Reading a nanobody interface on HypA

An arginine on a helix of the Frankiaceae hydrogenase maturation factor HypA offers a binder both a positive charge and a long stem to lean against. That helix and a neighboring strand form the site for the nanobody studied here. All structures and outcomes are computed, and none has been confirmed by experiment.

Target sequence: MHEMGVTTEIVERVSDRLASAAPPGAKVAAVRLEIGRLSGYTAESVRGCFELAAAGTPLEGARLDVTEPAGHGTCRTCGHAVDVADPLATCPSCGGTDLMVQDGQQLRVLGVELAPDAPAANRAGSG

Starting nanobody: QVQLQESGGGLVQAGGSLRLSCAASGNTSSIDSMGWYRQAPGKEREFVAAIYDDGIRLYADSVKGRFTISRDNAKNTVYLQMNSLKPEDTAVYYCASNQGDYWGQGTQVTVSS

Co-folded model of the target and the binder:
């Protein structure tokens, strides 16, 4: 399943970053994820995979805060800016189908929030 | 090998904003993350935020939604934009690289009520 593979990679990358920046035992309260509407993934499919992939990691039980932005494009027929929510979108101003799409295919971690009372950064003071 | 220099601390009223900077010099090619820690009197030093070379940012729960970490790779400088400051944010803020391999001297942030 493509969603499970990509979600597992996200969990591994965040876990590795926690190990390098946060003290041992730090846990994640939330992951902020951006899933462009043209990515081929949905928030629903990724949330299900995230719960499974996060089990047994510092991300276990973390909230997944997802945004699903439309792509930004420009209609080449009339020149108006167009939000592109799916591959079959048309220009709402003129009905044209010739859209220049600039983004909307991304899947990326925007940020990670640690859980309350995370252990103090004991390594940070020992220099 | 690596020297870190913080700046931008000071006194500000609650609800106000400050922007901290941390410039790295020396063998900066060895840096894969930079971040901020803080220590209030009588408390242990705590993690605030970090940014990695792949763009992933980490934030402590206490600062979520109020602080933003960013990096200017050309200048080897990391910034901490602190908005909606509270008296409990009062602390010495330390810049660190690679989870504490290198530390700055610290900059005082004081938030008055």
């Amino acid at each position: 399943m493509h969603e499970m593979g990509v979600t597992t990679e996200i969990v591994e990358r965040v876990s590795d970053r926690l190990a390098s920046a946060a003290p041992p035992g730090a846990k994640v309260a939330a992951v902020r994820l951006e899933i462009g509407r043209l990515s081929g993934y949905t928030a629903e499919s990724v949330r299900g995979c995230f719960e499974l992939a996060a089990a047994g990691t510092p991300l276990e039980g973390a909230r997944l805060d997802v945004t699903e932005p439309a792509g930004h494009g420009t209609c080449r027929t009339c020149g108006h800016a167009v939000d592109v929510a799916d591959p079959l979108a048309t220009c709402p101003s003129c009905g044209g189908t010739d859209l220049m799409v600039q983004d909307g295919q991304q899947l990326r971690v925007l940020g990670v929030e640690l859980a309350p009372d995370a252990p103090a950064a004991n390594r940070a003071g020992s220099g | 090998q690596v020297q870190l220099q913080e700046s931008g601390g000071g006194l500000v009223q609650a609800g106000g904003s400050l922007r901290l900077s941390c410039a790295a010099s020396g063998n900066t090619s060895s840096i894969d993350s930079m971040g901020w820690y803080r220590q209030a009197p009588g408390k242990e030093r705590e993690f605030v935020a970090a940014i990695y070379d792949d763009g992933i940012r980490l934030y402590a729960d206490s600062v979520k939604g109020r602080f933003t970490i960013s990096r200017d790779n050309a200048k080897n400088t990391v910034y901490l934009q602190m908005n909606s400051l509270k008296p409990e944010d009062t602390a010495v803020y330390y810049c660190a690289s690679n989870q504490g391999d290198y530390w700055g001297q610290g900059t005082q942030v004081t938030v008055s009520s």

Numbering is sequential along each chain, with no antibody scheme. The arginine is target R17, and its helix also carries R13, L18, S20 and A21. The strand runs from V109 to L114. Each design makes a mutation in the binder and is compared with the parent, the best design so far.

Design 1. Does the Q99->G variant bind the target more tightly than the starting nanobody?

Prediction: Yes, it binds more tightly. In CDR3, Q99 hydrogen-bonds to the backbone of target S20 and rests against S20, A21 and R123. Glycine only grazes this area, and binder I56 loses contact with target R17. Lost contacts do not explain a gain, but less bulk or a more flexible loop may suit the end of the helix. Q99->G is carried forward.

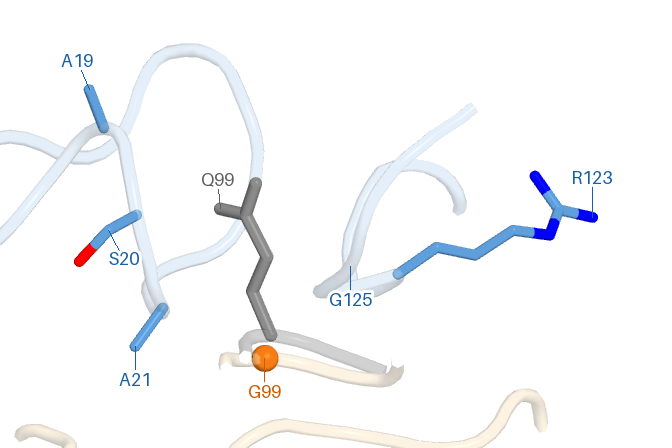
Q99->G near target S20, A21 and R123, with the old side chain gray, the new one orange and target residues blue. Here and below, any dashes link polar atoms that lie close in one sampled model; the discussion ignores those that don't recur across predictions.

Design 2. Gain, loss or no change from R57->H?

Prediction: Loss. In CDR2, R57 pairs its backbone with that of target V112. Histidine could in principle do the same, yet the variant finds no reliable placement on the target, so the cause is unclear. The parent stays.

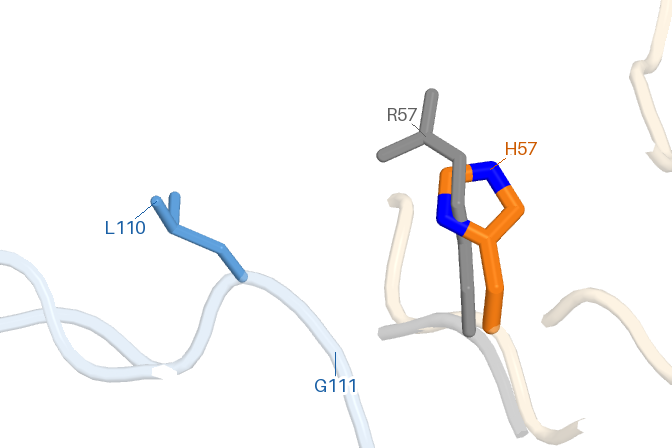
R57->H near target L110 and G111.

Design 3. Does the D54->N variant gain or lose affinity for the target?

Prediction: It loses a great deal of affinity. D54, in CDR2, forms a salt bridge with target R17. Asparagine has nearly the same shape but no charge, and the model can no longer position the binder with confidence. This suggests that the charge anchors the loop, and D54 is retained.

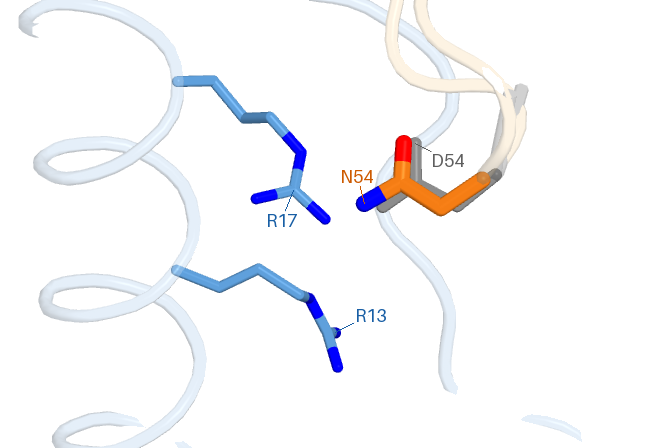
D54->N, laid onto the earlier design's pose, with target R13 and R17.

Design 4. Does the D101->E variant represent an improvement in binding?

Prediction: No; binding is neither better nor worse. Neither acid makes a lasting contact with the target from this CDR3 position, so the extra length appears to reach nothing useful. The parent keeps D101.

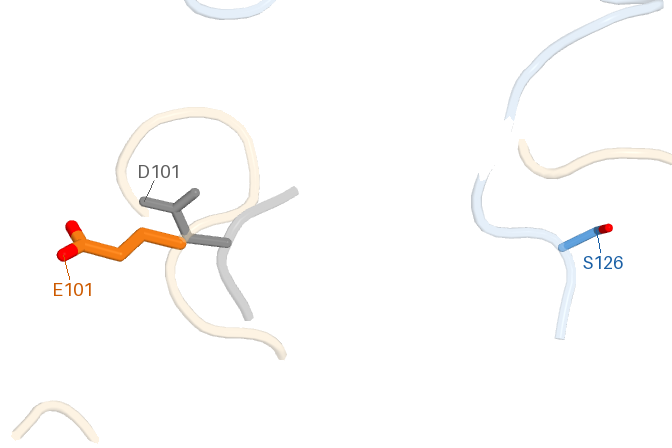
D101->E with target S126.

Design 5. Does G99->L compromise binding relative to the parent?

Prediction: Yes, severely. G99 just brushes target S20, A21 and A124, while the leucine variant has no dependable docked structure. A branched, nonpolar side chain probably fits here less easily than the flexible, polar glutamine does. Glycine stays.

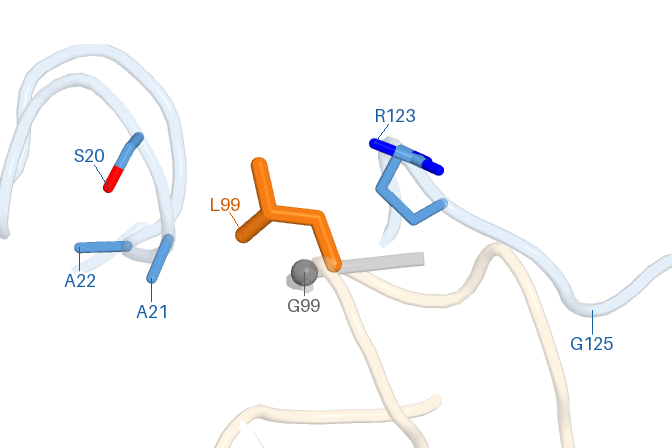
G99->L beside target S20, A21, A22 and R123.

Design 6. Does the Y52->F variant bind more tightly than the parent?

Prediction: Yes, it binds more tightly. Y52, in CDR2, lies on target R17 and A21 and hydrogen-bonds to their backbones and to S20. Phenylalanine gives up those bonds but covers R17, S20 and A21, and binder I56 returns to R17. Helix backbone groups mostly have partners already, so the hydroxyl may not repay the cost of shedding its water. Y52->F joins the parent.

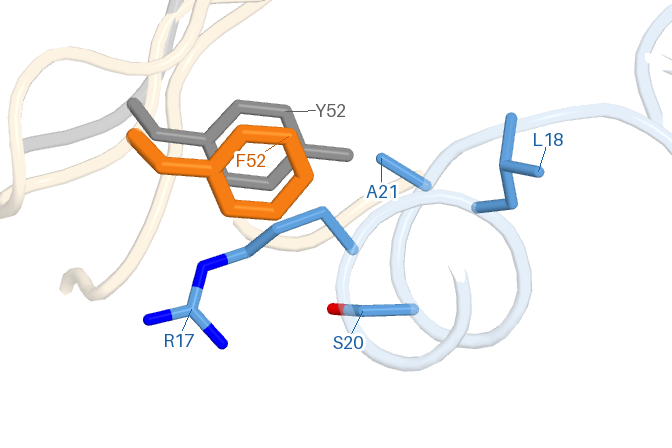
Y52->F against target R17, L18, S20 and A21.

Design 7. Is L58->Y a gain, a loss or no change?

Prediction: Loss. L58, in CDR2, sits against target L18 and V112, between helix and strand. Tyrosine keeps both, adds V14 and R17, and hydrogen-bonds to the V14 backbone. Binder K64 gains a salt bridge with target E113, but I56 comes off R17. Despite the added contacts, the larger, more polar side chain may wedge awkwardly into this hydrophobic groove. L58 is kept.

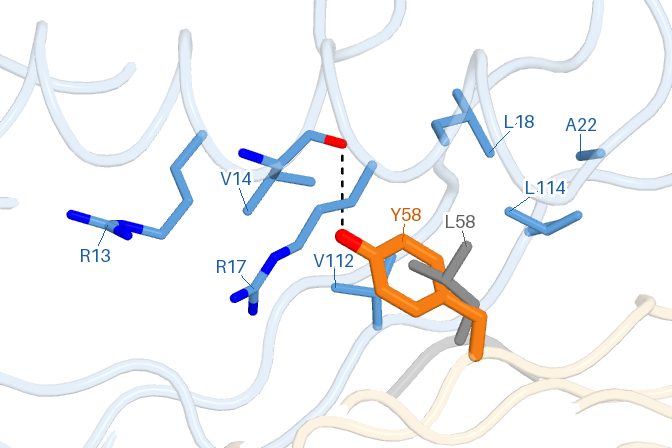
L58->Y among target V14, R17, L18 and V112.

Design 8. Does I56->D gain or lose affinity for the target?

Prediction: It loses affinity, by a wide margin. I56, in CDR2, touches target R13, R17 and V109. Aspartate trades that packing for salt bridges with both arginines, and binder D61 gains a backbone hydrogen bond with target L114. A charge beside nonpolar V109 may be costly, and it may compete with binder D54 for R17. The parent is unchanged.

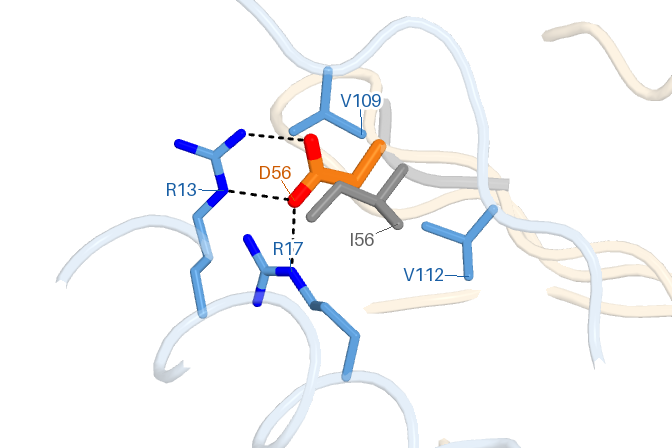
I56->D with target R13, R17 and V109.

Design 9. Is the D54->T variant an improvement in binding?

Prediction: No, a large regression. Threonine cannot reproduce the salt bridge from D54 to target R17, and the complex becomes uncertain, as it does with asparagine. Both results point to a need for negative charge, and aspartate remains.

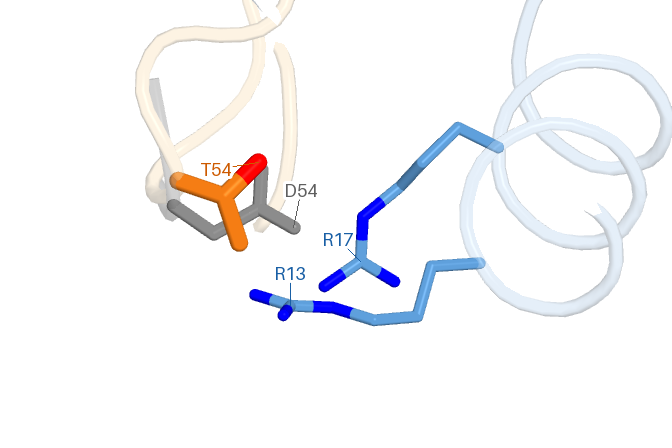
D54->T near target R13 and R17.

Design 10. Does Y59->V compromise binding relative to the parent?

Prediction: No, it is an improvement. Y59, in CDR2, makes backbone hydrogen bonds with target V112 and L114, pairing like an added strand of the sheet. Valine preserves these and leans on E113, which also gains a salt bridge from binder K64. Side chains branched at the beta carbon favor strand geometry, which may steady the pairing. Y59->V is carried forward.

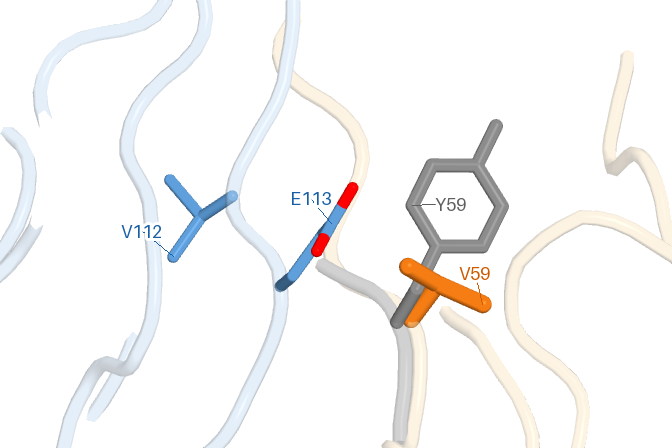
Y59->V alongside target V112 and E113.

Design 11. Does the V59->T variant bind more tightly than the parent?

Prediction: No, binding is essentially unchanged. Threonine keeps the backbone bonds to target V112 and L114 but drops the side-chain contact with E113. It shares valine's branching, so shape probably matters more here than that contact. The parent keeps V59.

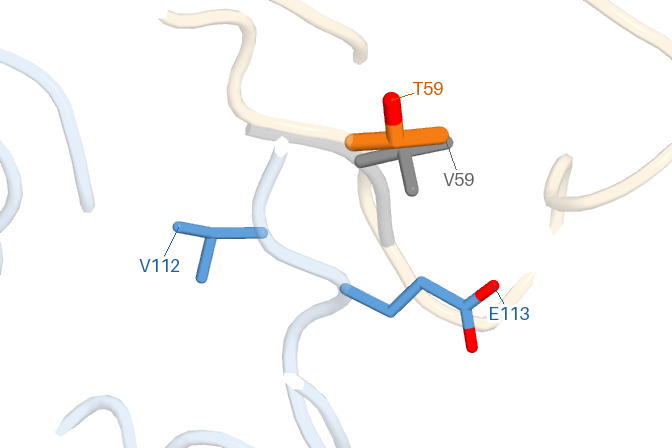
V59->T alongside target V112 and E113.

Design 12. Gain, loss or no change from F52->L?

Prediction: Loss. Leucine still meets target R17 and A21 but leaves S20, and binder Y37 loses its hydrogen bond to the A21 backbone. New contacts from binder S33 to target A21, D53 to R17 and R57 to the L110 backbone do not compensate. A flat ring seems to cover this helix face better, and F52 stays.

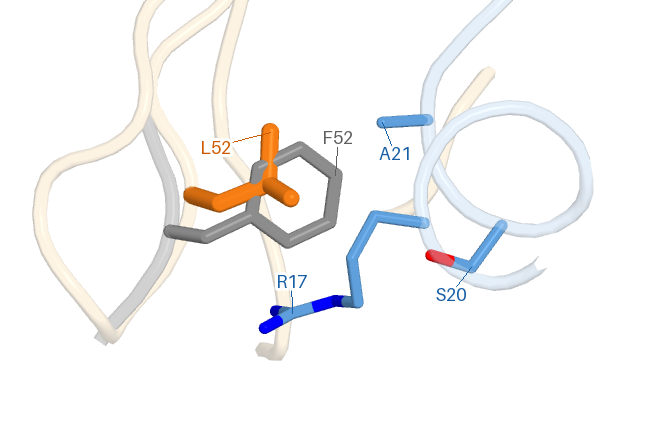
F52->L against target R17, S20 and A21.

Design 13. Does the R57->F variant gain or lose affinity?

Prediction: It gains affinity. R57 contributes only its backbone pairing with target V112. Phenylalanine extends the pairing to L110 and lies across R32, L110 and G111, while binder L58 picks up target A21. Because G111 has no side chain, it plausibly leaves a shelf for a broad hydrophobic ring, which the smaller, more polar histidine may fill poorly. Removing a positive charge near R32 could also help. R57->F enters the parent.

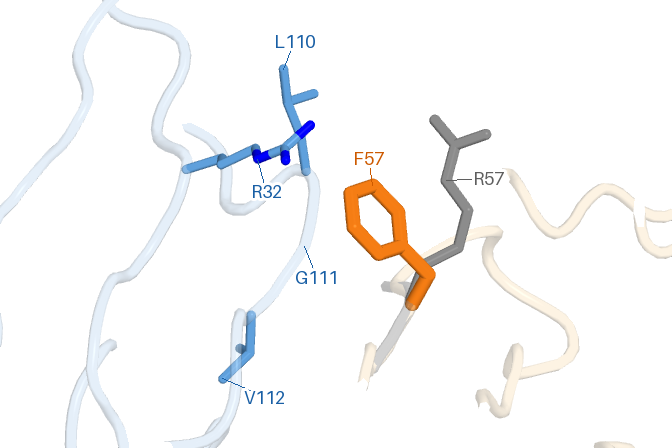
R57->F with target R32, L110, G111 and V112.

Design 14. Does I56->A represent an improvement in binding?

Prediction: No; binding is neither better nor worse. In this parent, I56 rests on target V109. Alanine only skims R17, V109 and L110, and binder D54 loses a salt bridge to target R13. Neither the bulk nor that bridge appears essential, so the trouble with aspartate at 56 more likely lies in its charge. I56 is retained.

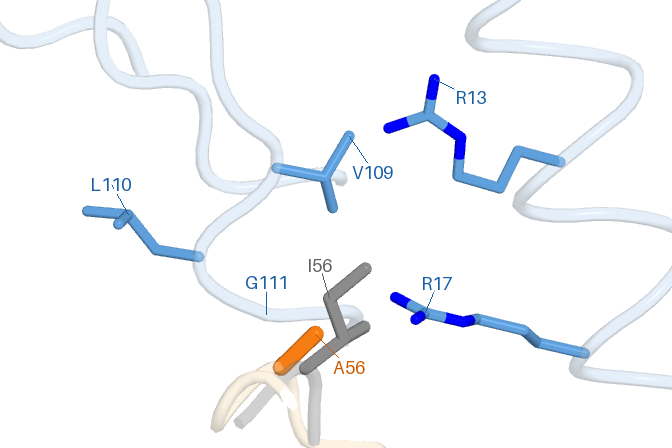
I56->A near target R17, V109 and L110.

Design 15. Does S33->Y compromise binding relative to the parent?

Prediction: No, it matches the parent. S33, in CDR1, hardly reaches target A21. Tyrosine lies against S20 and A21 and hydrogen-bonds to the S20 backbone. In the framework, D61 gains contact with target A115, while K64 loses its salt bridge with E113. These changes may offset one another, and serine stays.

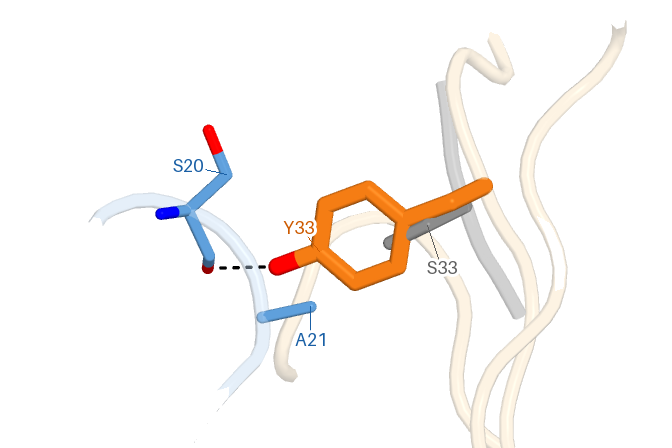
S33->Y beside target S20 and A21.

Design 16. Does the D54->E variant bind more tightly than the parent?

Prediction: No, binding is about the same. D54 now forms salt bridges with target R13 and R17, whereas glutamate holds only R17. Set beside the neutral replacements, this suggests that an acid facing R17 is what counts, with some freedom in length. D54 is kept.

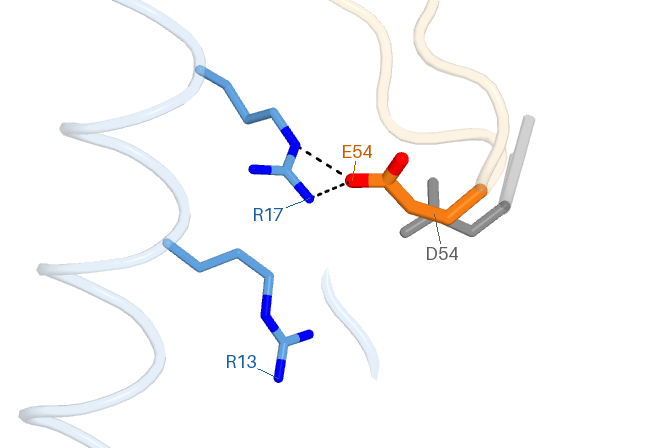
D54->E facing target R13 and R17.

Design 17. Does I56->L bring a gain, a loss or no change?

Prediction: No change. Leucine sits against target V109 just as isoleucine does. Together with the alanine result, this implies that the position accepts a range of nonpolar shapes. The parent stands.

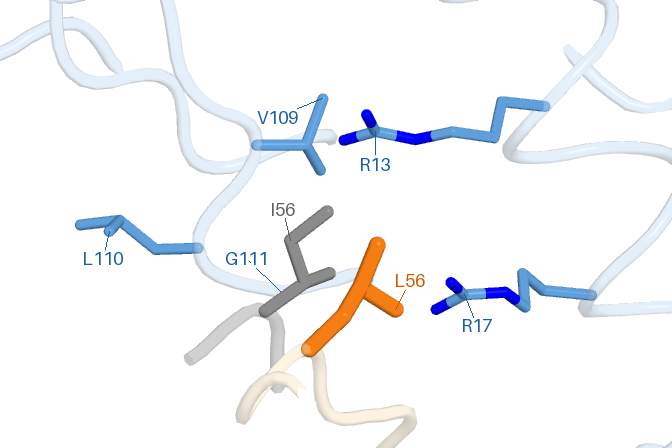
I56->L near target V109, L110 and G111.

Design 18. Does the G99->F variant gain or lose affinity?

Prediction: It loses affinity heavily. Glycine sits lightly by target S20 and A21, and with phenylalanine no trustworthy binding arrangement emerges. As with leucine, nonpolar bulk probably crowds the end of the helix or distorts CDR3. G99 remains.

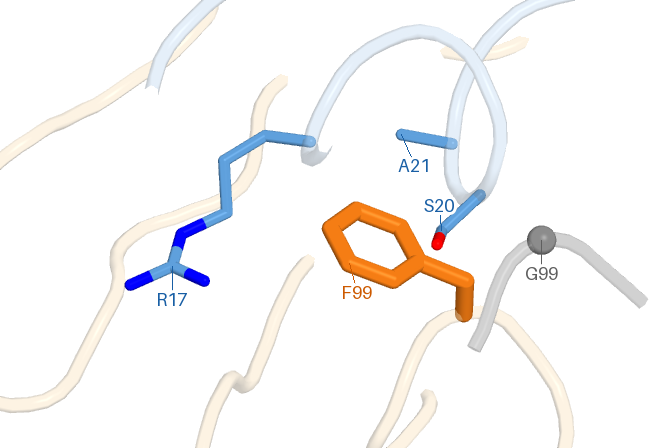
G99->F near target R17, S20 and A21.

Design 19. Is F57->L an improvement in binding?

Prediction: No, a regression. Leucine loses the ring's contacts with target R32, L110 and G111 and keeps only the backbone pairing with V112. Binder D54, L58 and V59 also let go of target R13, A21 and E113, respectively, although F47 gains A21 and I56 gains R13. Hydrophobicity alone seems insufficient without a broad, flat face. F57 stays.

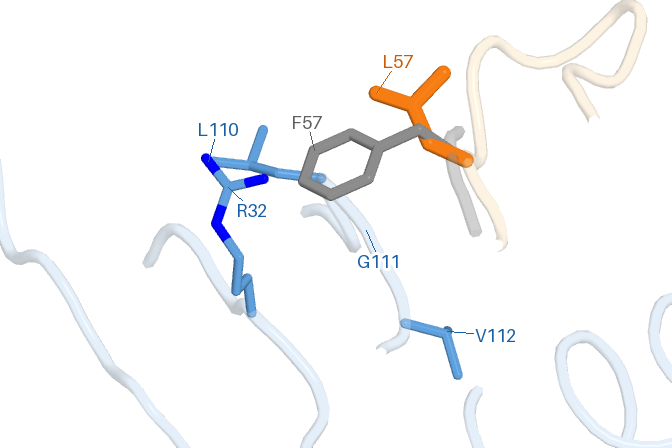
F57->L with target R32, L110, G111 and V112.

The best design overall is design 13, which carries Y52->F + R57->F + Y59->V + Q99->G. It is predicted to bind far better than the starting nanobody, and its interface is modelled with confidence.

Final nanobody: QVQLQESGGGLVQAGGSLRLSCAASGNTSSIDSMGWYRQAPGKEREFVAAIFDDGIFLVADSVKGRFTISRDNAKNTVYLQMNSLKPEDTAVYYCASNGGDYWGQGTQVTVSS

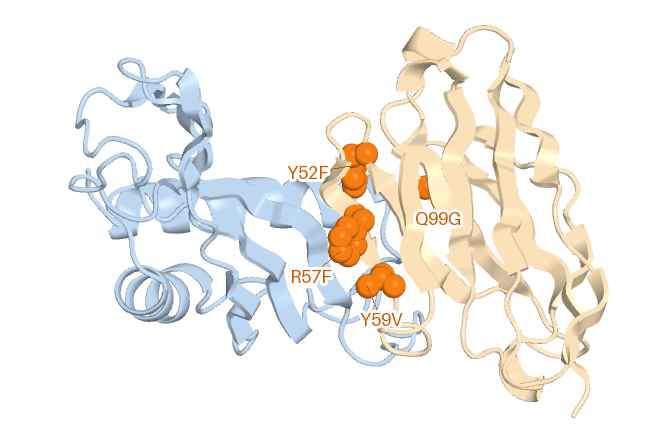
The whole final complex, with the target pale blue, the binder pale orange and the side chains that differ from the start as orange spheres.

For this target, the predictions favor a binder whose CDR2 spans helix and strand. On the helix side, they favor an acid at binder position 54 facing target R17, phenylalanine at 52 over R17 and A21, and leucine at 58 reaching across to V112. On the strand side, they favor phenylalanine at 57 over R32, L110 and G111, and valine or threonine at 59, with both positions pairing backbone to backbone with the target. Position 56 takes small or medium nonpolar side chains, and 99 does best as glycine. Framework F47, D61 and K64 meet target L114, P116 and E113, respectively, though no mutation tests their worth.

The predictions argue against a neutral residue at 54, aspartate at 56, tyrosine at 58, nonpolar bulk at 99, leucine in place of either CDR2 phenylalanine, and histidine at 57. They favor a close fit and a well-placed charge over simply adding hydrogen bonds or salt bridges.